The target is a NIPSNAP family containing protein.

Target sequence: MKTIQLRTYTIVDGEFDAFLEWWKEWMPRVRAAAGFGIEFAYAVRESNQFVWAVSIEGDEAAFLELESTYMASEGRAEAFAGVPQRVAVSKVGFVEALA

Starting nanobody, numbered sequentially along the chain like the target: QVQLVESGGGSVQAGGSLRLSCAASGNTSSISEVGWFRQAPGKEREGVAALRIDRGTTYYADSVKGRFTVSLDNAKNTVYLQMNSLKPEDTALYYCAAILKALTLGRLDPELYQYWGQGTQVTVSA

Folding the sequences together gives this model.
Amino acid sequence: MKTIQLRTYTIVDGEFDAFLEWWKEWMPRVRAAAGFGIEFAYAVRESNQFVWAVSIEGDEAAFLELESTYMASEGRAEAFAGVPQRVAVSKVGFVEALA
Amino acid sequence: QVQLVESGGGSVQAGGSLRLSCAASGNTSSISEVGWFRQAPGKEREGVAALRIDRGTTYYADSVKGRFTVSLDNAKNTVYLQMNSLKPEDTALYYCAAILKALTLGRLDPELYQYWGQGTQVTVSA
Repeated sequence: MKTIQLRTYTIVDGEFDAFLEWWKEWMPRVRAAAGFGIEFAYAVRESNQFVWAVSIEGDEAAFLELESTYMASEGRAEAFAGVPQRVAVSKVGFVEALA
Repeated sequence: QVQLVESGGGSVQAGGSLRLSCAASGNTSSISEVGWFRQAPGKEREGVAALRIDRGTTYYADSVKGRFTVSLDNAKNTVYLQMNSLKPEDTALYYCAAILKALTLGRLDPELYQYWGQGTQVTVSA
């Protein structure tokens, strides 16, 4: 069983390229090390949005538990070191894959 | 670069009070906002209270307004959550979180917070 969480961000004006550089440098490695897979990641430049999905093999309860550990992890904290918070709006939720 | 440790959780009867502490260490001078969040089993993490460090501005979820108060002790790099008139529905794992160098306010949105503690359990019995 795979649980998938869709993440939709609107990025602060003028920060989009810097956000993408940071995300590419850190998130694939940090997420994988924590036990997450990345299903996709898309930059939607027309609307200044970044849309991506993370997953685990397990149910929602297992996902939320792993996420709680990840959110407080040293690996994640290192990724944010010296980096301003560039996400203006975030919408996150579990989704069902149809394809 | 920042570590957050929550403490002060425990069990209390409905109507009681608890005070949670969030001790910050590391590069604490860069913290721009601290928030308190909670997560009950099977539910998503939700915002409870937040404090903007530079202005002292506070934000509260409607469900806790008038009962919970967030405050700061600069000398100890510690943010407190005073919880009064506790209800069984306040039972949850409580987390503190921080934003460094914010370009926008986090307020009560957990997705906008960069650093998180491990949580402290609060249990309110009827």

All structures and outcomes here are computed predictions, and none has been tested experimentally.

## Design 1: L103T

The change was L103T, and its predicted effect was a looser hold on the target. In the parent, L103 of the binder's CDR3 loop rested against target V12, E15 and P84. With threonine, the binder could not be placed reliably, perhaps because a short, polar side chain covers this largely nonpolar patch poorly.

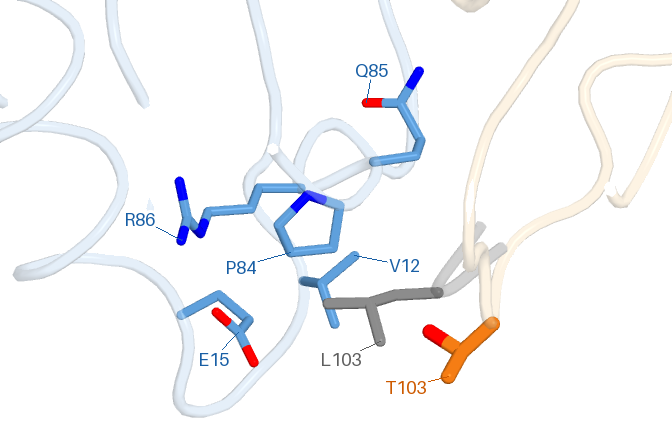
L103T near target V12, E15 and P84, with the old side chain gray, the new one orange and target residues blue. Throughout, dashed lines are the polar contacts of just the one model drawn; a bond that most other predictions lack is treated as absent in the text.

## Design 2: Q114I

Q114I was likely a setback. Isoleucine kept this CDR3 position's backbone hydrogen bond to target R76 and its packing against F80 and Q85. However, it had no amide to hydrogen-bond with the backbone of target V83, a plausible reason for the decline. The binder's framework W116 also lost contact with target A72.

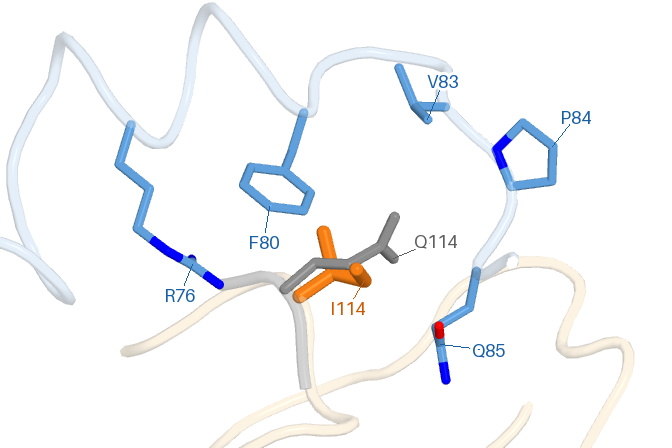
Q114I near target R76, F80, V83 and Q85.

## Design 3: L103P/Q114N

With L103P/Q114N, the binder was predicted to hold the target less firmly. Two contacting side chains were shortened at once, and no dependable pose emerged, so neither change could be singled out.

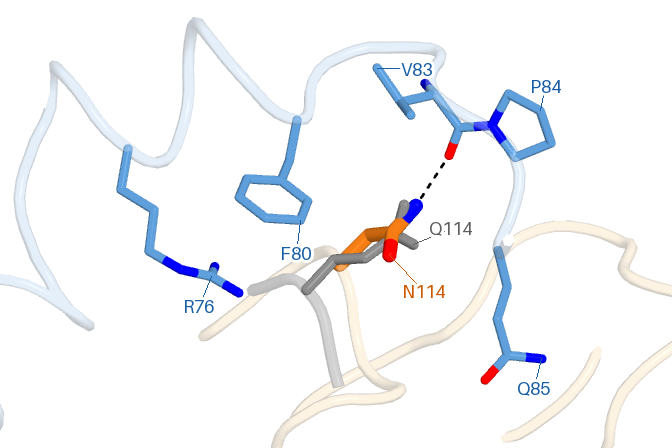
Q114N near target R76, F80 and V83.

## Design 4: L103T/L112P/Y113I

Within the binder, L103T/L112P/Y113I sharply decreased predicted affinity. In the parent's CDR3, L112 touched target V87 and the backbone of Y113 bonded to target R76. The variant's placement was uncertain. L103T had already hurt alone, and proline at 112 may have added to the damage by constraining the loop.

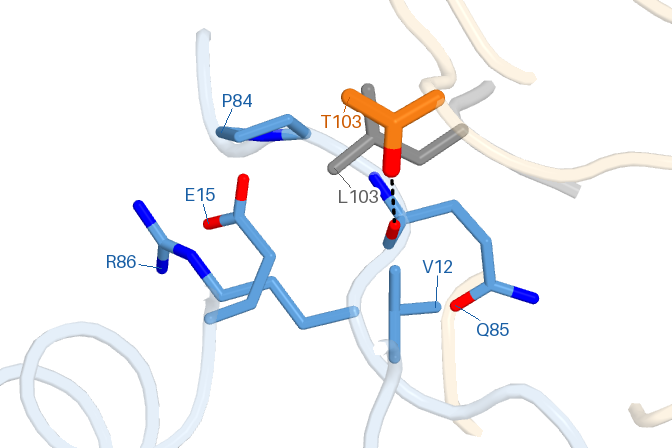
L103T near target V12, E15 and P84.

## Design 5: L100V/R107T/E111D

The predicted consequence of L100V/R107T/E111D was greatly strengthened binding. The binder's E111 had formed a salt bridge with target R7 but lay near the like charge of target E67. The shorter D111 escaped that neighbor, formed salt bridges with target R7, R31 and R76, and bonded to R76 through its backbone. Binder V100 and T107 only grazed the target.

The interface also shifted. Binder T104 and D109 gained hydrogen bonds to target Q85 and S90, respectively, while framework R45 and Y95 lost theirs to target S68, and Q114 lost its bond to target R76. A carboxylate among arginines is an attractive explanation, although the changes were not separated. This design became the parent.

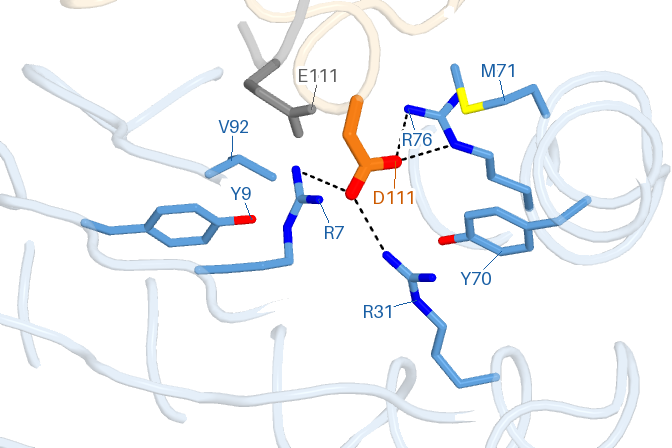
E111D near target R7, R31 and R76.

## Design 6: T104Y/P110Q/Y115E

In the T104Y/P110Q/Y115E variant, the modelled bond with the target was much weaker than in the parent. Binder T104 had nestled against target V12 and R86 through A88 while bonding to Q85, whereas P110 and Y115 made only glancing contact. Tyrosine may have been too bulky at 104, but without a trustworthy pose the cause remained open.

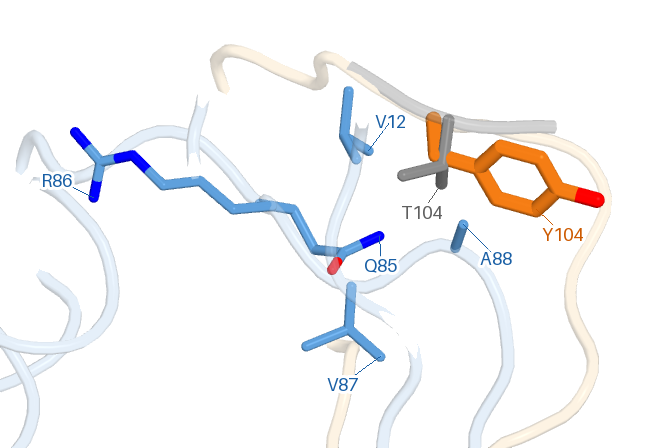
T104Y near target V12, Q85 and A88.

## Design 7: I99T/K101L/P110F

The change was I99T/K101L/P110F, and the predicted hold was far looser. Binder I99 had leaned on target Q85, while K101 lay against P84 and paired its backbone with that of Q85. No convincing complex was found. Weaker packing at 99 or the loss of the loop-stiffening proline at 110 could have contributed.

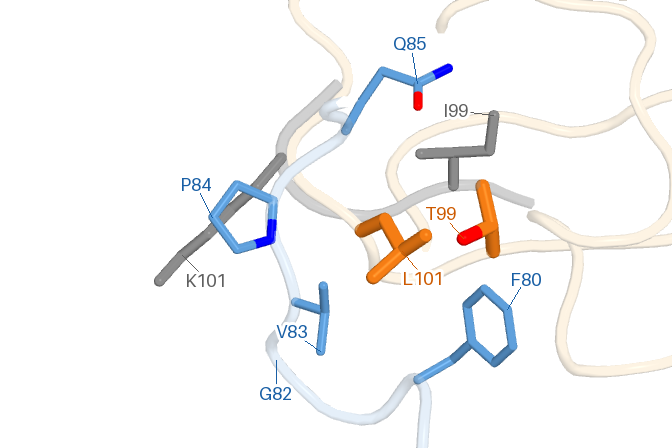
K101L and I99T near target P84 and Q85.

## Design 8: D111I

D111I was likely a major setback. Isoleucine settled against target Y9, S90 and V92, giving up the salt bridges to R7, R31 and R76. Binder L103 also lost its backbone bond with target Q85, and scattered new contacts did not compensate. This single change suggested that nonpolar packing cannot replace a negative charge facing these arginines.

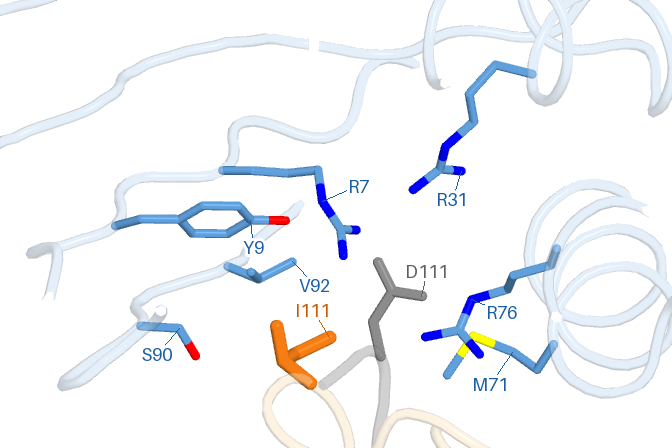
D111I near target R7, Y9, R31, R76 and V92.

## Design 9: D111Q/Y115N

With D111Q/Y115N, the binder was expected to hold the target much less firmly. Neutral Q111 hydrogen-bonded to target R7 and touched V92 but could form no salt bridges. Position 115 stayed peripheral, and binder K101 and L103 lost their backbone bonds with target Q85. The result fitted a need for charge at 111, though Y115N may have shared the cost.

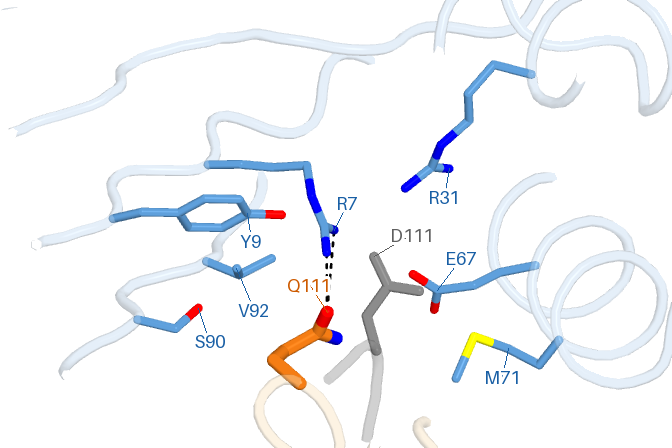
D111Q near target R7, R31 and V92.

## Design 10: Q114N

Within the binder, Q114N increased predicted affinity. Asparagine kept the hydrogen bonds to the backbone of target F80 and V83 while giving up packing against F80. Binder V100 now touched target G82, Y115 bonded to the G82 backbone, and L103 met target V12. The shorter amide may have let the loop sit closer while keeping the polar bonds that isoleucine could not make. The change was carried forward.

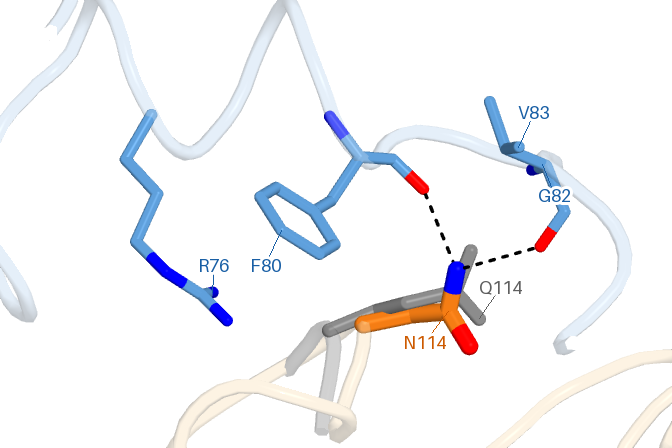
Q114N near target F80, G82 and V83.

## Design 11: V100L/T107E

The predicted consequence of V100L/T107E was severely weakened binding. Leucine still touched target G82, and the binder's E107 merely brushed target A88 through S90. The clear losses lay elsewhere: binder K101 and L103 lost their backbone bonds with target Q85, and L103 left P84. Either change might have displaced this stretch of the loop.

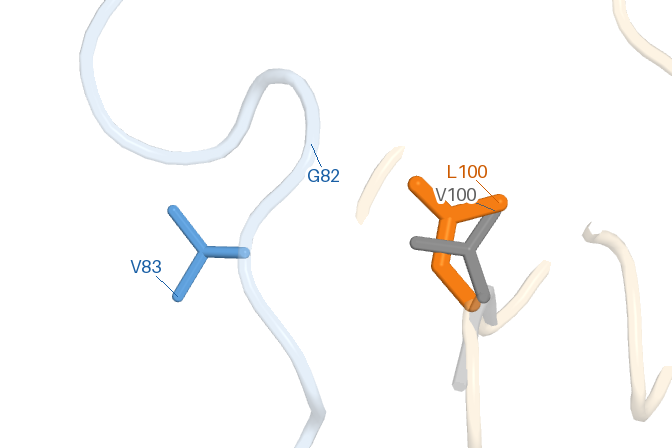
V100L near target G82 and V83.

## Design 12: A102S/L103P

In the A102S/L103P variant, the modelled bond with the target was about as strong as in the parent. Binder P103 kept only the contact with target V12, and T104 moved off that residue, but S102 leaned on target Q85. Binder V100 took over backbone pairing with Q85 from positions 101 and 103. These gains and losses apparently balanced, and the parent was retained.

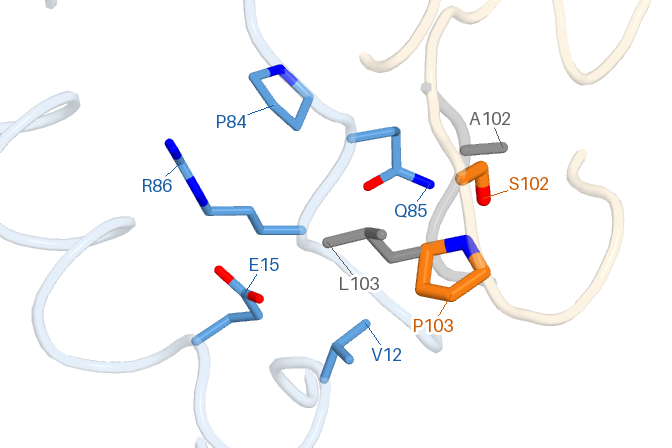
L103P and A102S near target V12, P84 and Q85.

## Design 13: I99T/L103I

The change was I99T/L103I, and the predicted hold was much looser. Binder T99 scarcely reached target Q85. I103 kept target V12 but lost E15, P84 and the backbone bond with Q85, while binder T104 also left V12. Unlike in the previous design, no new contacts appeared, which may explain the difference.

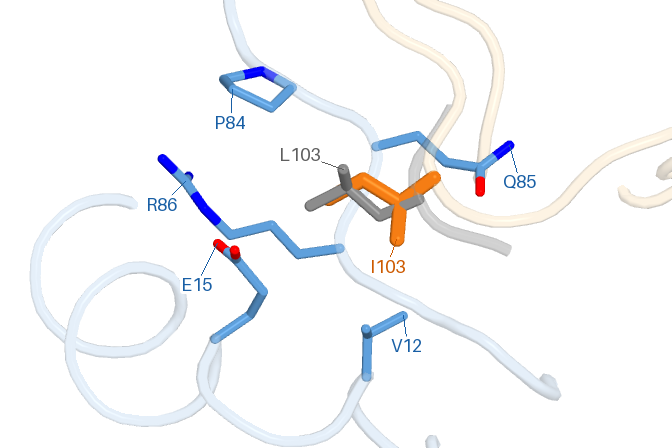
L103I near target V12, E15, P84 and Q85.

## Design 14: L103P/L105G

L103P/L105G was likely an improvement. Binder P103 sat against target V12 and Q85. Proline has no backbone NH to donate, and backbone pairing with Q85 again passed from 101 and 103 to V100, which also gained packing against target V83 and P84. Binder T104 lost its packing against target V12 and A88.

Position 105 had no lasting target contact before or after. Glycine may have helped the loop accommodate proline, but it was never tested alone. Both changes entered the parent.

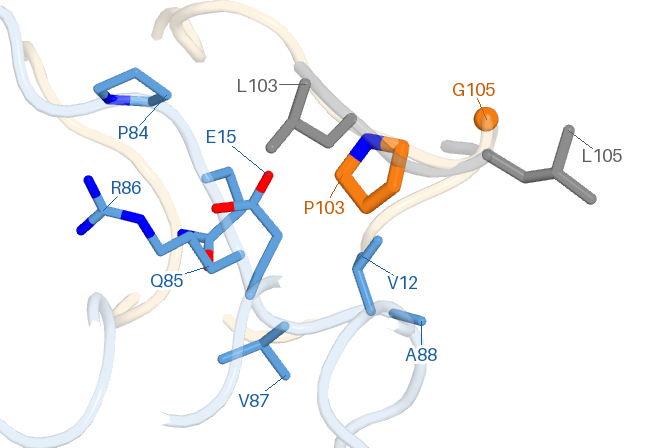
L103P and L105G near target V12, P84 and Q85.

## Design 15: L112S

With L112S, the binder was predicted to hold the target far less firmly. Binder L112 had lain against target Q85, V87 and S90, with a backbone hydrogen bond to Q85. Serine left no reliable pose. Since serine could in principle make the same backbone bond, the loss of leucine's nonpolar bulk was the likelier cause.

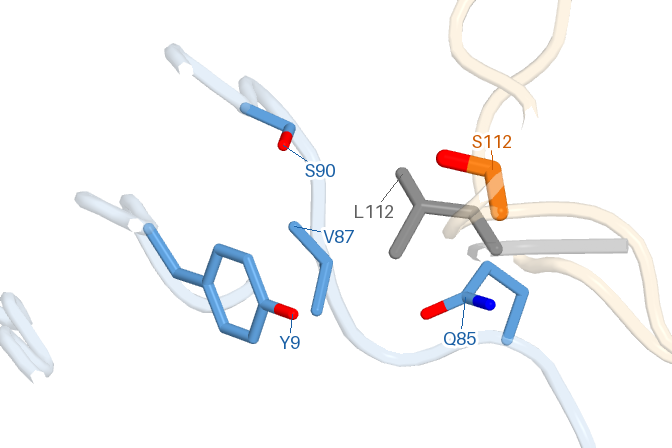
L112S, laid onto the parent's pose, near target Q85, V87 and S90.

## Design 16: A102S/T107R/L112F

Within the binder, A102S/T107R/L112F greatly decreased predicted affinity, and the complex could not be modelled with confidence. Of the original residues, only L112 had substantial target contacts, and an aromatic ring may have fitted its site poorly. Restoring a positive charge at 107 could also have been unfavorable against this arginine-bearing surface.

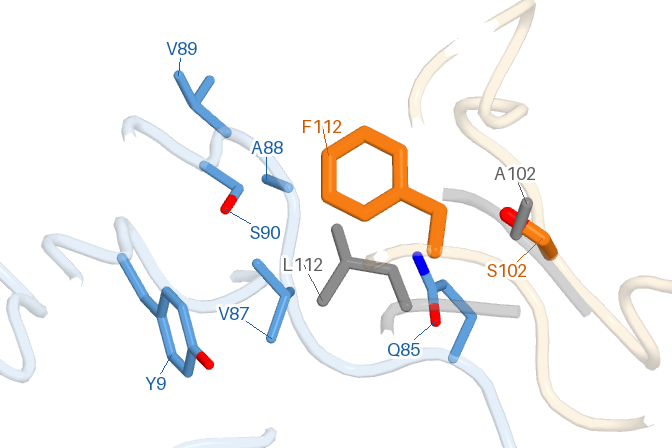
L112F and A102S near target Q85, V87 and S90.

## Design 17: I99V/P103I/L112F

The predicted consequence of I99V/P103I/L112F was greatly weakened binding. Binder F112 reached target Y9 and kept touching Q85 and V87, but lost S90 and the backbone bond to Q85. Binder V99 hardly met Q85, and I103 lay against target V12, E15 and R86. Backbone pairing with Q85 reverted from binder V100 to K101, and V100 left target V83 and P84. The parent's loop arrangement seemed undone, though no one change could be blamed.

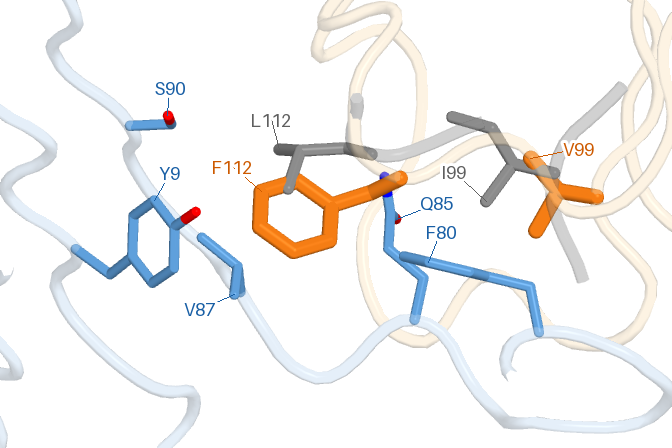
L112F and I99V near target Y9, Q85 and V87.

## Design 18: V100S/D109Q

In the V100S/D109Q variant, the modelled bond with the target was far weaker than in the parent, with no secure pose. Binder V100 had covered target G82 through P84, and D109 had formed a salt bridge with target R7 and a hydrogen bond with S90. Losing either the nonpolar cover or the charge could have mattered.

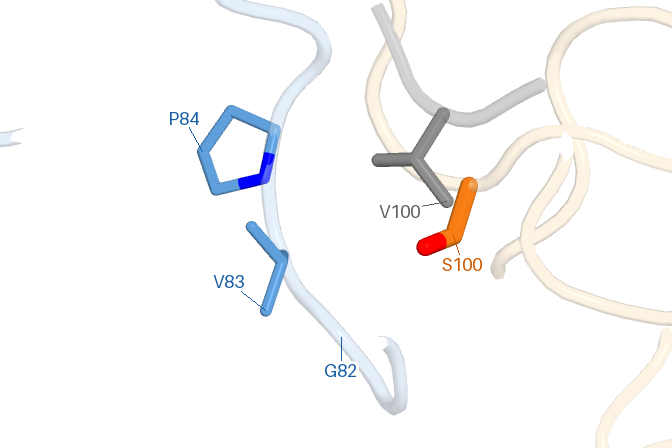
V100S near target G82, V83 and P84.

## Design 19: P103R/D111L/Y113G

The change was P103R/D111L/Y113G, and the predicted hold was far looser, with the binder's position unresolved. Removing the charge at 111 echoed D111I. Arginine at 103 also put a long, charged side chain where proline had met target V12, and glycine may have loosened the backbone at 113, which had bonded to target R76.

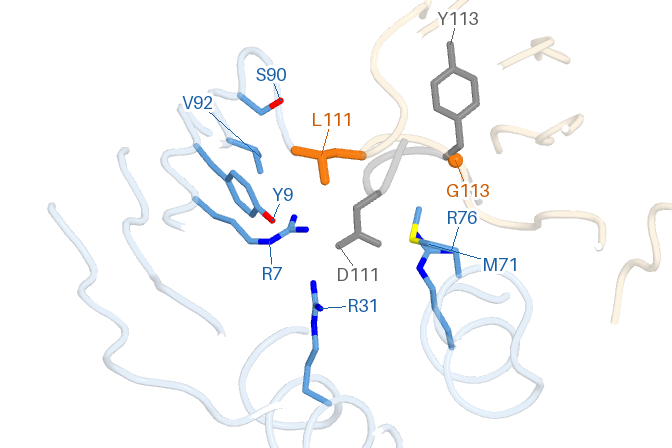
D111L and Y113G near target R7, R31 and R76.

## What the predictions favor

Design 14 was the best overall, with far stronger predicted binding than the starting nanobody. It carried L100V/L103P/L105G/R107T/E111D/Q114N.

Final sequence: QVQLVESGGGSVQAGGSLRLSCAASGNTSSISEVGWFRQAPGKEREGVAALRIDRGTTYYADSVKGRFTVSLDNAKNTVYLQMNSLKPEDTALYYCAAIVKAPTGGTLDPDLYNYWGQGTQVTVSA

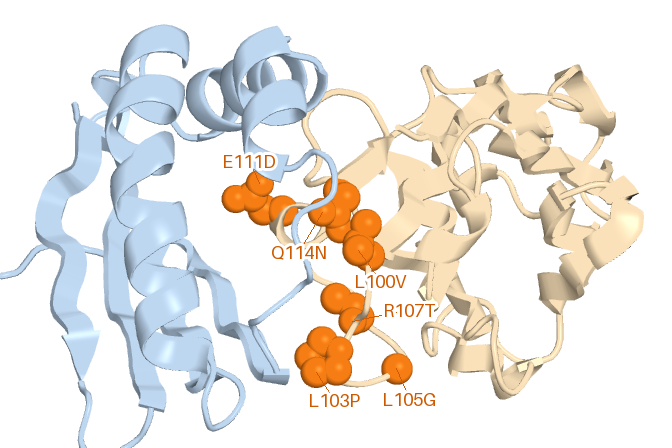
The final complex, with the target pale blue, the binder pale orange and side chains that differ from the start as orange spheres.

The predictions favor an interface carried mainly by CDR3. Aspartate at binder position 111 faces target R7, R31 and R76, supported by D109 at R7. Leucine at 112 fits against target Q85, V87 and S90, and a short amide at 114 bonds to the backbone of target F80 and V83. Single changes support the choices at 111, 112 and 114.

With less direct evidence, the predictions favor nonpolar I99, V100 and P103 along target G82 through Q85 and V12, with glycine at 105 accompanying the proline. Backbone pairing with target Q85 appears worth preserving, even if the binder residue supplying it shifts. They argue against uncharged residues at 111, serine at 112, isoleucine at 114 and threonine at 103, and more tentatively against phenylalanine at 112 or a smaller side chain at 99.